The target is a cyclic nucleotide-binding domain (cNMP-BD) protein from Methylophilaceae.

Target sequence: MYPDLVHLGGADKYFEEILEIVNKIKLFGDFSNEEVRYLCSYMQCYAAPRDCQLLTEGDPGDYLLLILTGEVNVIKDIPNKGIQTIAKVGAGAIIGEMSMIDGMPRSASCVASLPTDFAVLSRDALYQLLANMPKLGNKVLIRLLQLLTARFRESYDRILPKTLGELI

Starting minibinder: GATDEQDADLAFYATDSLNAMARFADSPESYGDELLKHVSLQLLADLSIGLKKSGKYTPEVEQKFIKVMKRKGVPEDKRQEILAAN

A model of the two together, with the target as the first chain:
Amino acid sequence: MYPDLVHLGGADKYFEEILEIVNKIKLFGDFSNEEVRYLCSYMQCYAAPRDCQLLTEGDPGDYLLLILTGEVNVIKDIPNKGIQTIAKVGAGAIIGEMSMIDGMPRSASCVASLPTDFAVLSRDALYQLLANMPKLGNKVLIRLLQLLTARFRESYDRILPKTLGELI
Amino acid sequence: GATDEQDADLAFYATDSLNAMARFADSPESYGDELLKHVSLQLLADLSIGLKKSGKYTPEVEQKFIKVMKRKGVPEDKRQEILAAN
């Protein structure tokens, strides 16, 4: 974790925000209040000041961030164009999930554009969740896989539309 | 250009999705089986097409597809059909 972060404690303080976020993602299965409470017990919350680096492109990482409040710029160093902001995300966004799941370096940098609070789920915490609460851990993993494949499907449909292929 | 950026996005998300699925297929625990139930054969075909179109379909990538399909119990003749999809 970066040195400018302020540890806010366990994620139980943000239970209602996390509940709304988890159930707002429309890919698979609603989480019960009890399930969200257990999930919160595996996460820690932090506050980042404006301009704080949250994720650095090229760094290793085995944790994801769930944005609770604030705003984050997603930034990529593009050859011949320099540093570009490629997305701006707020409360409800998940960032860093790809590195946690696939083990590859961070694909972009993320910088707080406003004071930002977030919850952290590490790979180690996820493994502990799977060991202690296998059904809940599986729901989290299924949701993360569905997030990844939804991002793939969105790109695929832009380039190779399903309806175009079916008409031919 | 925009076309190059679109192809890079397709390759990026397809690679990440396949890597995650391969990691789950390597899992010694039964959660790999549960997760891979949510990976349809059509999704695997589409990932293969996306990686071929973007020029990222290598022998290593093919082995990841085979590993995932073997974990799902897909017989060899069906695996070949899926990977030959256009």

All structures and binding outcomes here are computational predictions, and none comes from an assay.

### Design 1: arginine in place of Glu34

Glu34, on the binder's second helix, only grazed the target's Asn138. With arginine there, predicted affinity was far lower, and the mutation was dropped. No reliable bound structure emerged, so the contacts could not explain the loss, though this site may tolerate a long, positive side chain poorly.

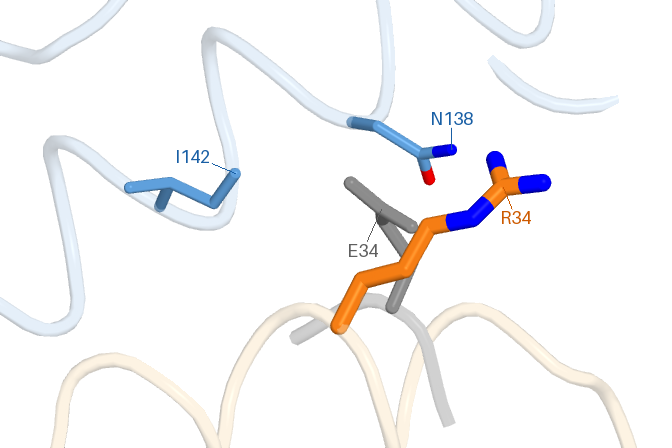
Binder Glu34 (gray) and its arginine replacement (orange), with target Asn138 and Ile142 (blue). Each close-up shows one of several predicted models, with close polar atoms joined by dashes; some don't hold up in repeat predictions, and the text doesn't count them.

### Design 2: tryptophan in place of Asp16

On the binder's first helix, Asp16 rested against target Met98 and near the similarly charged Asp102. Putting tryptophan there led to a predicted loss of binding, so the starting design stayed ahead. The variant's placement was uncertain. Perhaps a broad, rigid ring suited this partly polar patch badly, even though it removed a charge conflict.

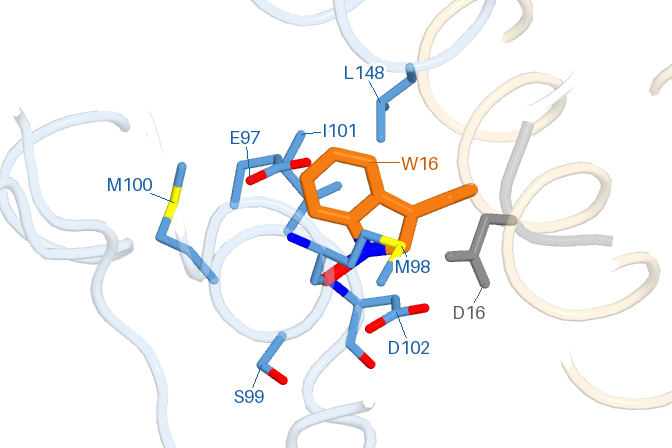
Tryptophan in place of Asp16, with target residues including Met98, Asp102 and Leu148.

### Design 3: glutamate in place of Asp9

Binder Asp9, on the first helix, just reached target Ser155. The glutamate version was modelled as a tighter binder and became the best design so far.

Glu9 lay against target Ser155, hydrogen-bonded to it and formed a salt bridge with Arg158. One extra methylene probably brought the same charge within reach of both partners. The first helix also gained contacts with target Ile78, Lys81 and Gln84, while binder Phe12 and Tyr13 lost theirs with Met98, so repositioning may have contributed.

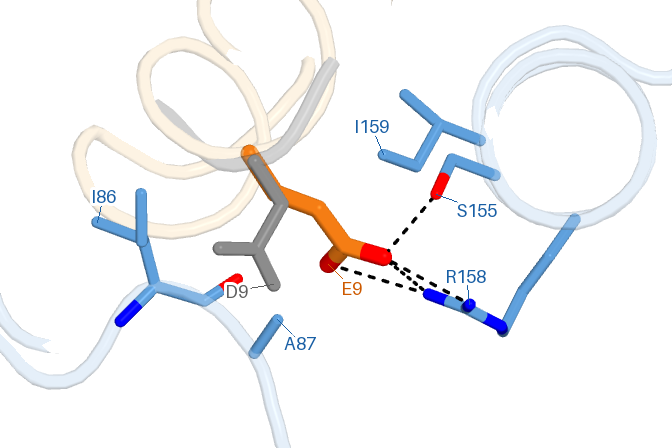
Glutamate in place of Asp9 near target Ser155 and Arg158, with the old binder overlaid on the new pose.

### Design 4: lysine in place of Asp7

Asp7, on the binder's first helix, had no consistent partner on the target. Lysine left predicted binding about as tight as in the best design so far and was not kept. It found no partner either, which probably explains why reversing the charge mattered little in this design.

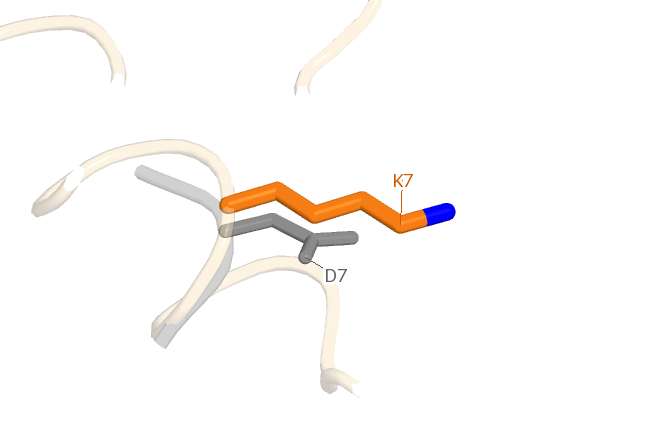
Lysine in place of Asp7, with no target residue near enough to show.

### Design 5: glutamine in place of Ser17

Ser17, on the binder's first helix, hydrogen-bonded to the backbone of target Leu148. The glutamine variant was predicted to bind far worse and was discarded. It could not be placed on the target with confidence. A serine that reaches the opposing backbone implies a close fit, so there was probably no room for a longer side chain.

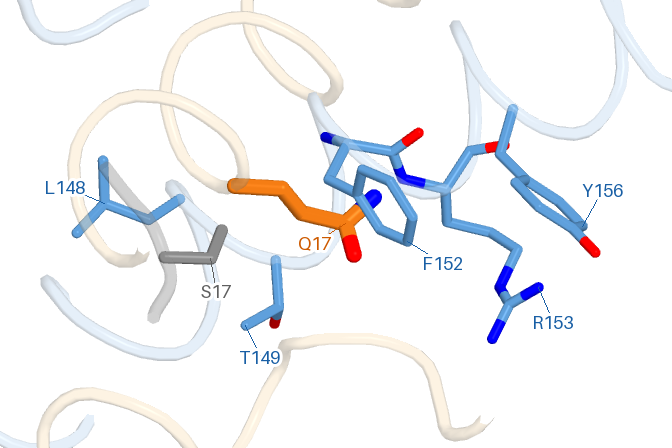
Glutamine in place of Ser17, overlaid on the earlier design's pose near target Leu148, Thr149 and Phe152.

### Design 6: valine in place of Ile49

Ile49, on the binder's third helix, leaned on target Tyr156. Valine made no real difference to computed binding, and isoleucine stayed. The smaller residue still reached Tyr156, suggesting that the extra carbon added little.

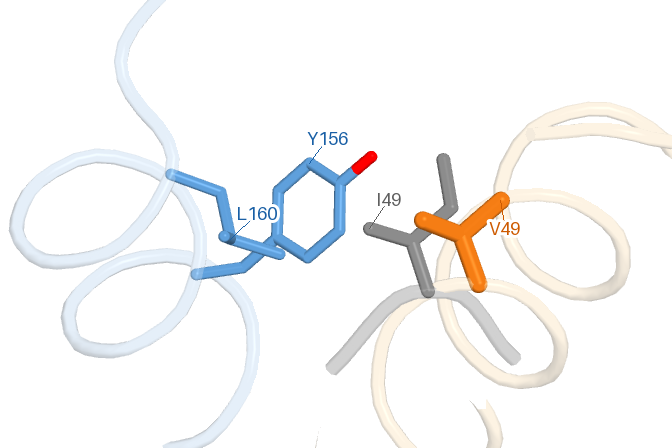
Valine in place of Ile49, with target Tyr156 and Leu160.

### Design 7: isoleucine in place of Met21

Met21, on the binder's first helix, sat against target Leu145. Once isoleucine was in the sequence, predicted affinity was essentially unchanged, and the mutation was set aside. Ile21 kept the Leu145 contact, which binder Val39 now shared. Either hydrophobic side chain seemed able to cover that leucine.

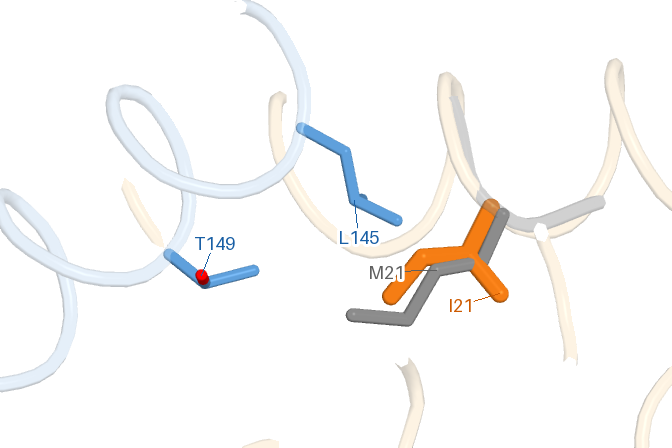
Isoleucine in place of Met21, with target Leu145 and Thr149.

### Design 8: isoleucine in place of Phe12

In the best design so far, Phe12 on the first helix touched target Val74, Ile86, Ser107 and Ala108. Taking on isoleucine brought no clear change in modelled binding, so phenylalanine remained.

Ile12 met target Lys76 instead. Among other shifts, binder Glu5 gained a salt bridge to target Lys81, while binder Glu9 lost its hydrogen bond to Ser155. The gains and losses may have cancelled.

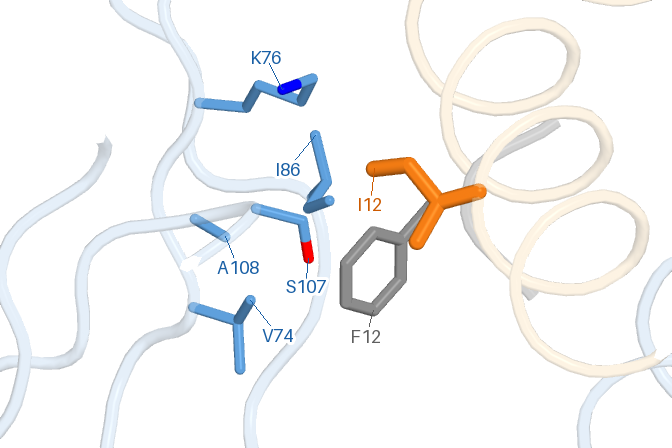
Isoleucine in place of Phe12, with target Val74, Lys76, Ile86, Ser107 and Ala108.

### Design 9: valine in place of Leu35

Leu35, on the binder's second helix, nestled against target Leu141 and Ile142. Valine gave a binder predicted to be tighter than the best design so far, and it was carried forward with Glu9.

Although smaller, Val35 kept both contacts and also reached target Leu145. Binder Arg23 came against target Asp102, while binder Asp46 lost a hydrogen bond to target Tyr156. The shorter side chain may have let the helix settle closer to this hydrophobic surface.

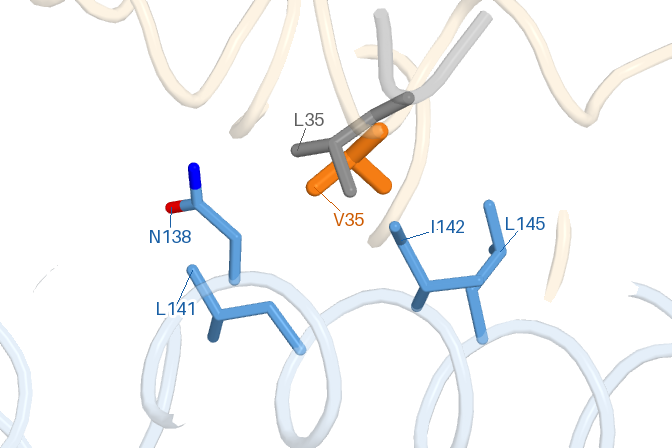
Valine in place of Leu35, with target Asn138, Leu141, Ile142 and Leu145.

### Design 10: aspartate in place of Glu34

Binder Glu34 now brushed target Asn138 and Ile142. Aspartate left the binder holding on about as tightly in the prediction and was not adopted. Asp34 hydrogen-bonded to Asn138, but such a bond may gain little over bonding to water. Either acid seemed acceptable where arginine had fared badly.

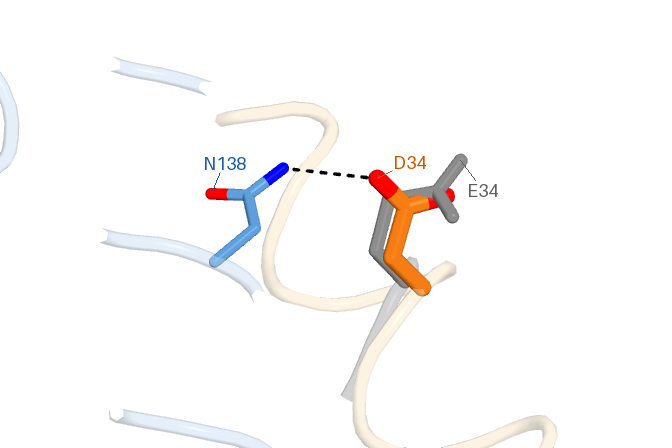
Aspartate in place of Glu34, with target Asn138.

### Design 11: arginine in place of Asp16

Binder Asp16 still touched target Met98, and in this model it lay near the acidic Glu97. The arginine variant was predicted to bind better and became the best design so far.

Arg16 formed a salt bridge with target Asp102 and lay along Met98, Met104 and Leu148. The likely benefit was turning repulsion into attraction while the flexible aliphatic stem covered nonpolar neighbors. Tryptophan had also removed the negative charge, but offered neither that flexibility nor a positive tip.

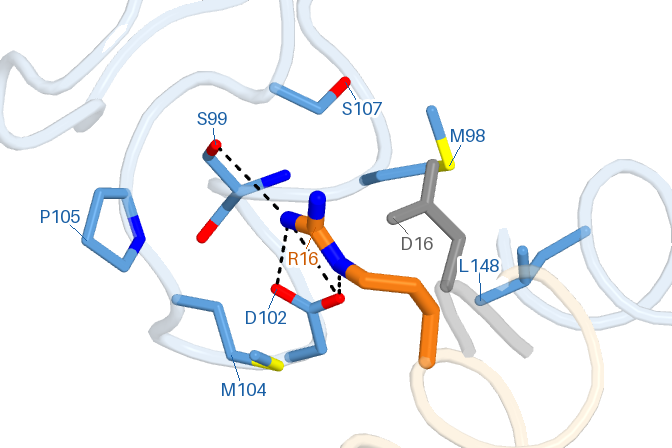
Arginine in place of Asp16, with target residues including Met98, Asp102, Met104 and Leu148.

### Design 12: threonine in place of Ser54

Ser54, on the binder's third helix, made no lasting contact with the target. Threonine had little effect on expected binding and was left out. It too stayed clear of the target, so its added methyl group presumably had nothing to engage.

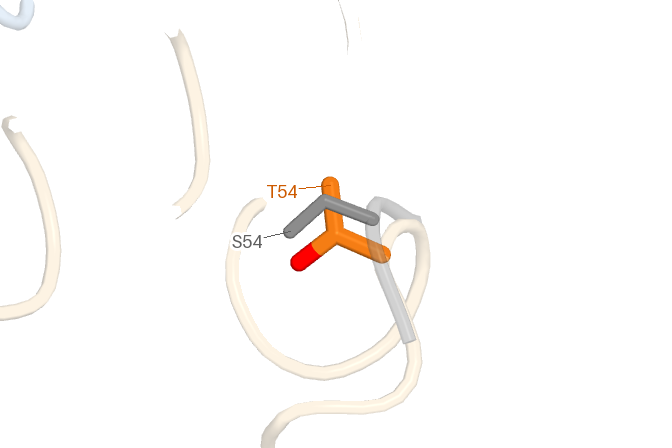
Threonine in place of Ser54, with no target residue close enough to draw.

### Design 13: alanine in place of Gly50

Gly50, also on the binder's third helix, lightly touched target Tyr156. With alanine in the sequence, computed affinity stayed about level, and glycine was retained. Ala50 contacted target Phe152 and Tyr156, but binder Leu10 lost its own contact with Phe152. The methyl group may simply have traded one interaction for another.

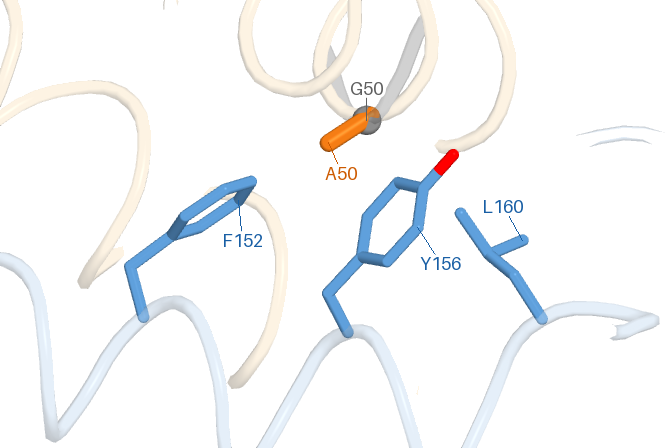
Alanine in place of Gly50, with target Phe152, Tyr156 and Leu160.

### Design 14: lysine in place of Asp7, on a different background

In the binder now carrying Val35 and Arg16 as well as Glu9, Asp7 skimmed target Ile159. Introducing lysine improved predicted binding, giving a new best design so far.

Lys7 itself still only skimmed Ile159. Binder Arg16 gained a hydrogen bond to the backbone of target Met104, and binder Phe24 lost contact with target Leu145. These contacts do not clearly explain the gain, but the contrast with design 4 suggests that a mutation's effect can depend on the surrounding sequence.

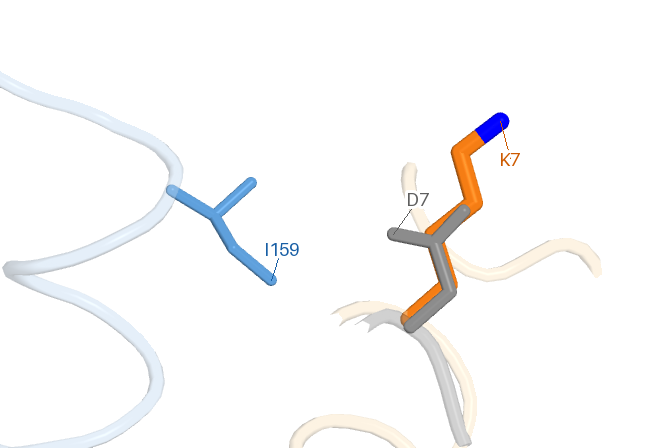
Lysine in place of Asp7, with target Ile159.

### Design 15: lysine in place of Tyr13

Tyr13, on the binder's first helix, fitted against target Met98, Arg151 and Phe152. Lysine produced a far looser binder in the prediction and was rejected. Lys13 held no stable contact, and binder Leu10 lost both its packing and its backbone hydrogen bond with target Ser155. The aromatic ring probably anchored this helix in a way that a flexible, positive side chain next to Arg151 could not.

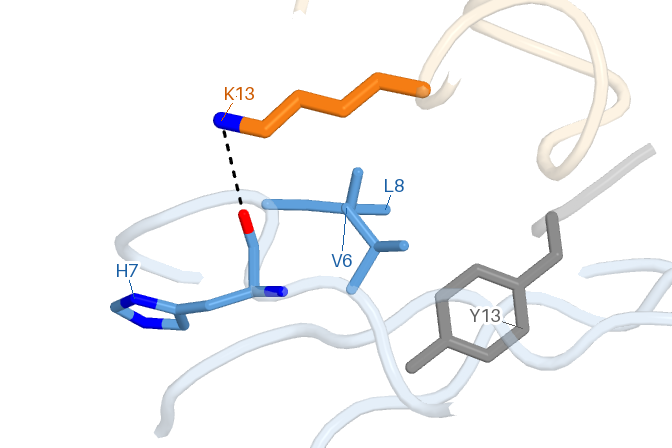
Lysine in place of Tyr13, with the old binder overlaid on the new pose and target Val6, His7 and Leu8 shown.

### Design 16: asparagine in place of Met21

Binder Met21 still covered target Leu145. Asparagine left predicted binding far weaker, and methionine stayed. There was no trustworthy bound structure to inspect, but since isoleucine had been tolerated, the likely problem was putting a short, polar amide against a leucine.

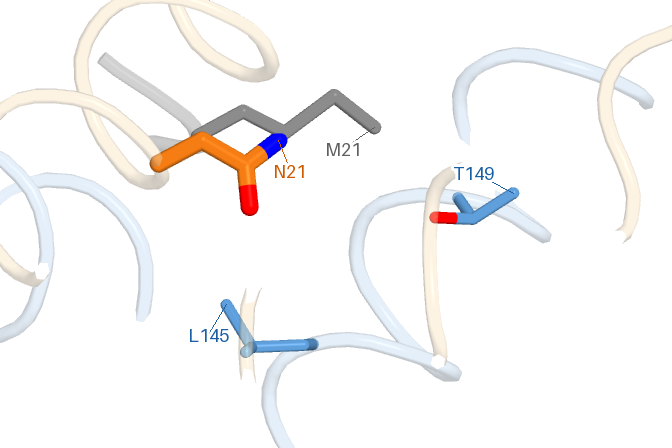
Asparagine in place of Met21, with target Leu145 and Thr149.

### Design 17: histidine in place of Asn19

Asn19, on the binder's first helix, made glancing contact with target Asp102 and Met104. The histidine variant was expected to bind worse and was not kept. His19 pressed against Met104, while binder Met21 lost contact with target Leu145. Accommodating the ring may have disturbed a more valuable interaction nearby.

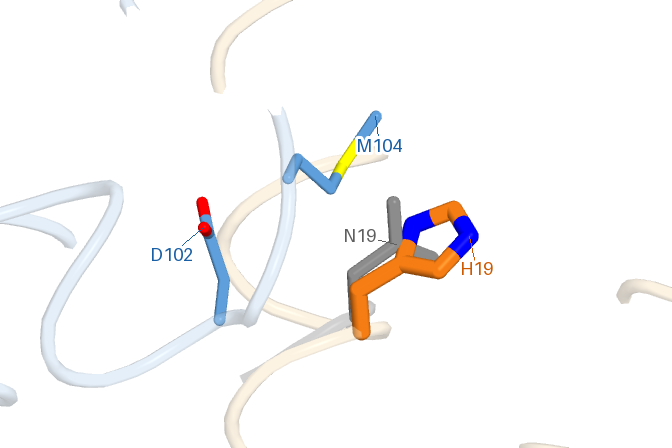
Histidine in place of Asn19, with target Asp102 and Met104.

### The best design and what the target favors

The best overall was design 14: GATDEQKAELAFYATRSLNAMARFADSPESYGDEVLKHVSLQLLADLSIGLKKSGKYTPEVEQKFIKVMKRKGVPEDKRQEILAAN

It carried Lys7, Glu9, Arg16 and Val35, had a confidently modelled interface, and was predicted to bind far better than the starting design.

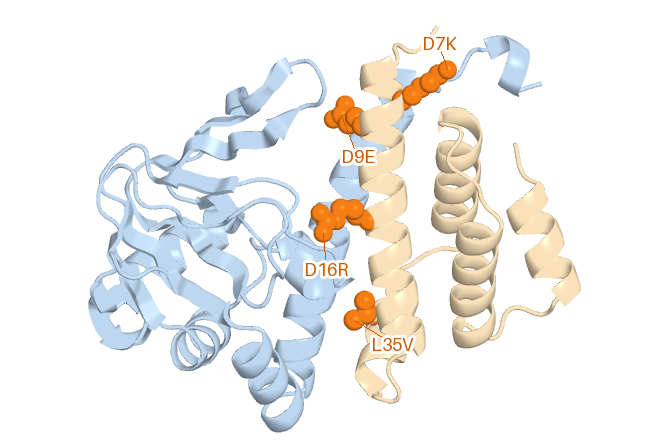
The final complex, with the target pale blue, the binder pale orange and the side chains that differ from the start as orange spheres.

The predictions favor a binder that covers the target's hydrophobic stretch from Leu141 to Ile159. Binder Leu10, Tyr13, Ala14, Leu43 and Leu47 gathered around target Phe152, while binder Met21, Phe24, Tyr31 and Val35 covered the Leu141, Ile142 and Leu145 patch. Among the residues tried, the preference was for aromatic tyrosine at position 13, small serine at 17, a hydrophobic side chain at 21 and compact valine at 35.

Around that core, the predictions favor complementary charges with enough reach: binder Glu9 for target Arg158, and binder Arg16 for target Asp102. Binder Asp46 also paired with target Arg153, though it was never varied. Lysine at position 7 helped only in the later background, and the modest changes at 12, 49, 50 and 54 were neutral.

The predictions argue against lysine at binder position 13, a rigid aromatic at 16, a longer side chain at 17, histidine at 19, a polar residue at 21 and arginine in place of an acid at 34.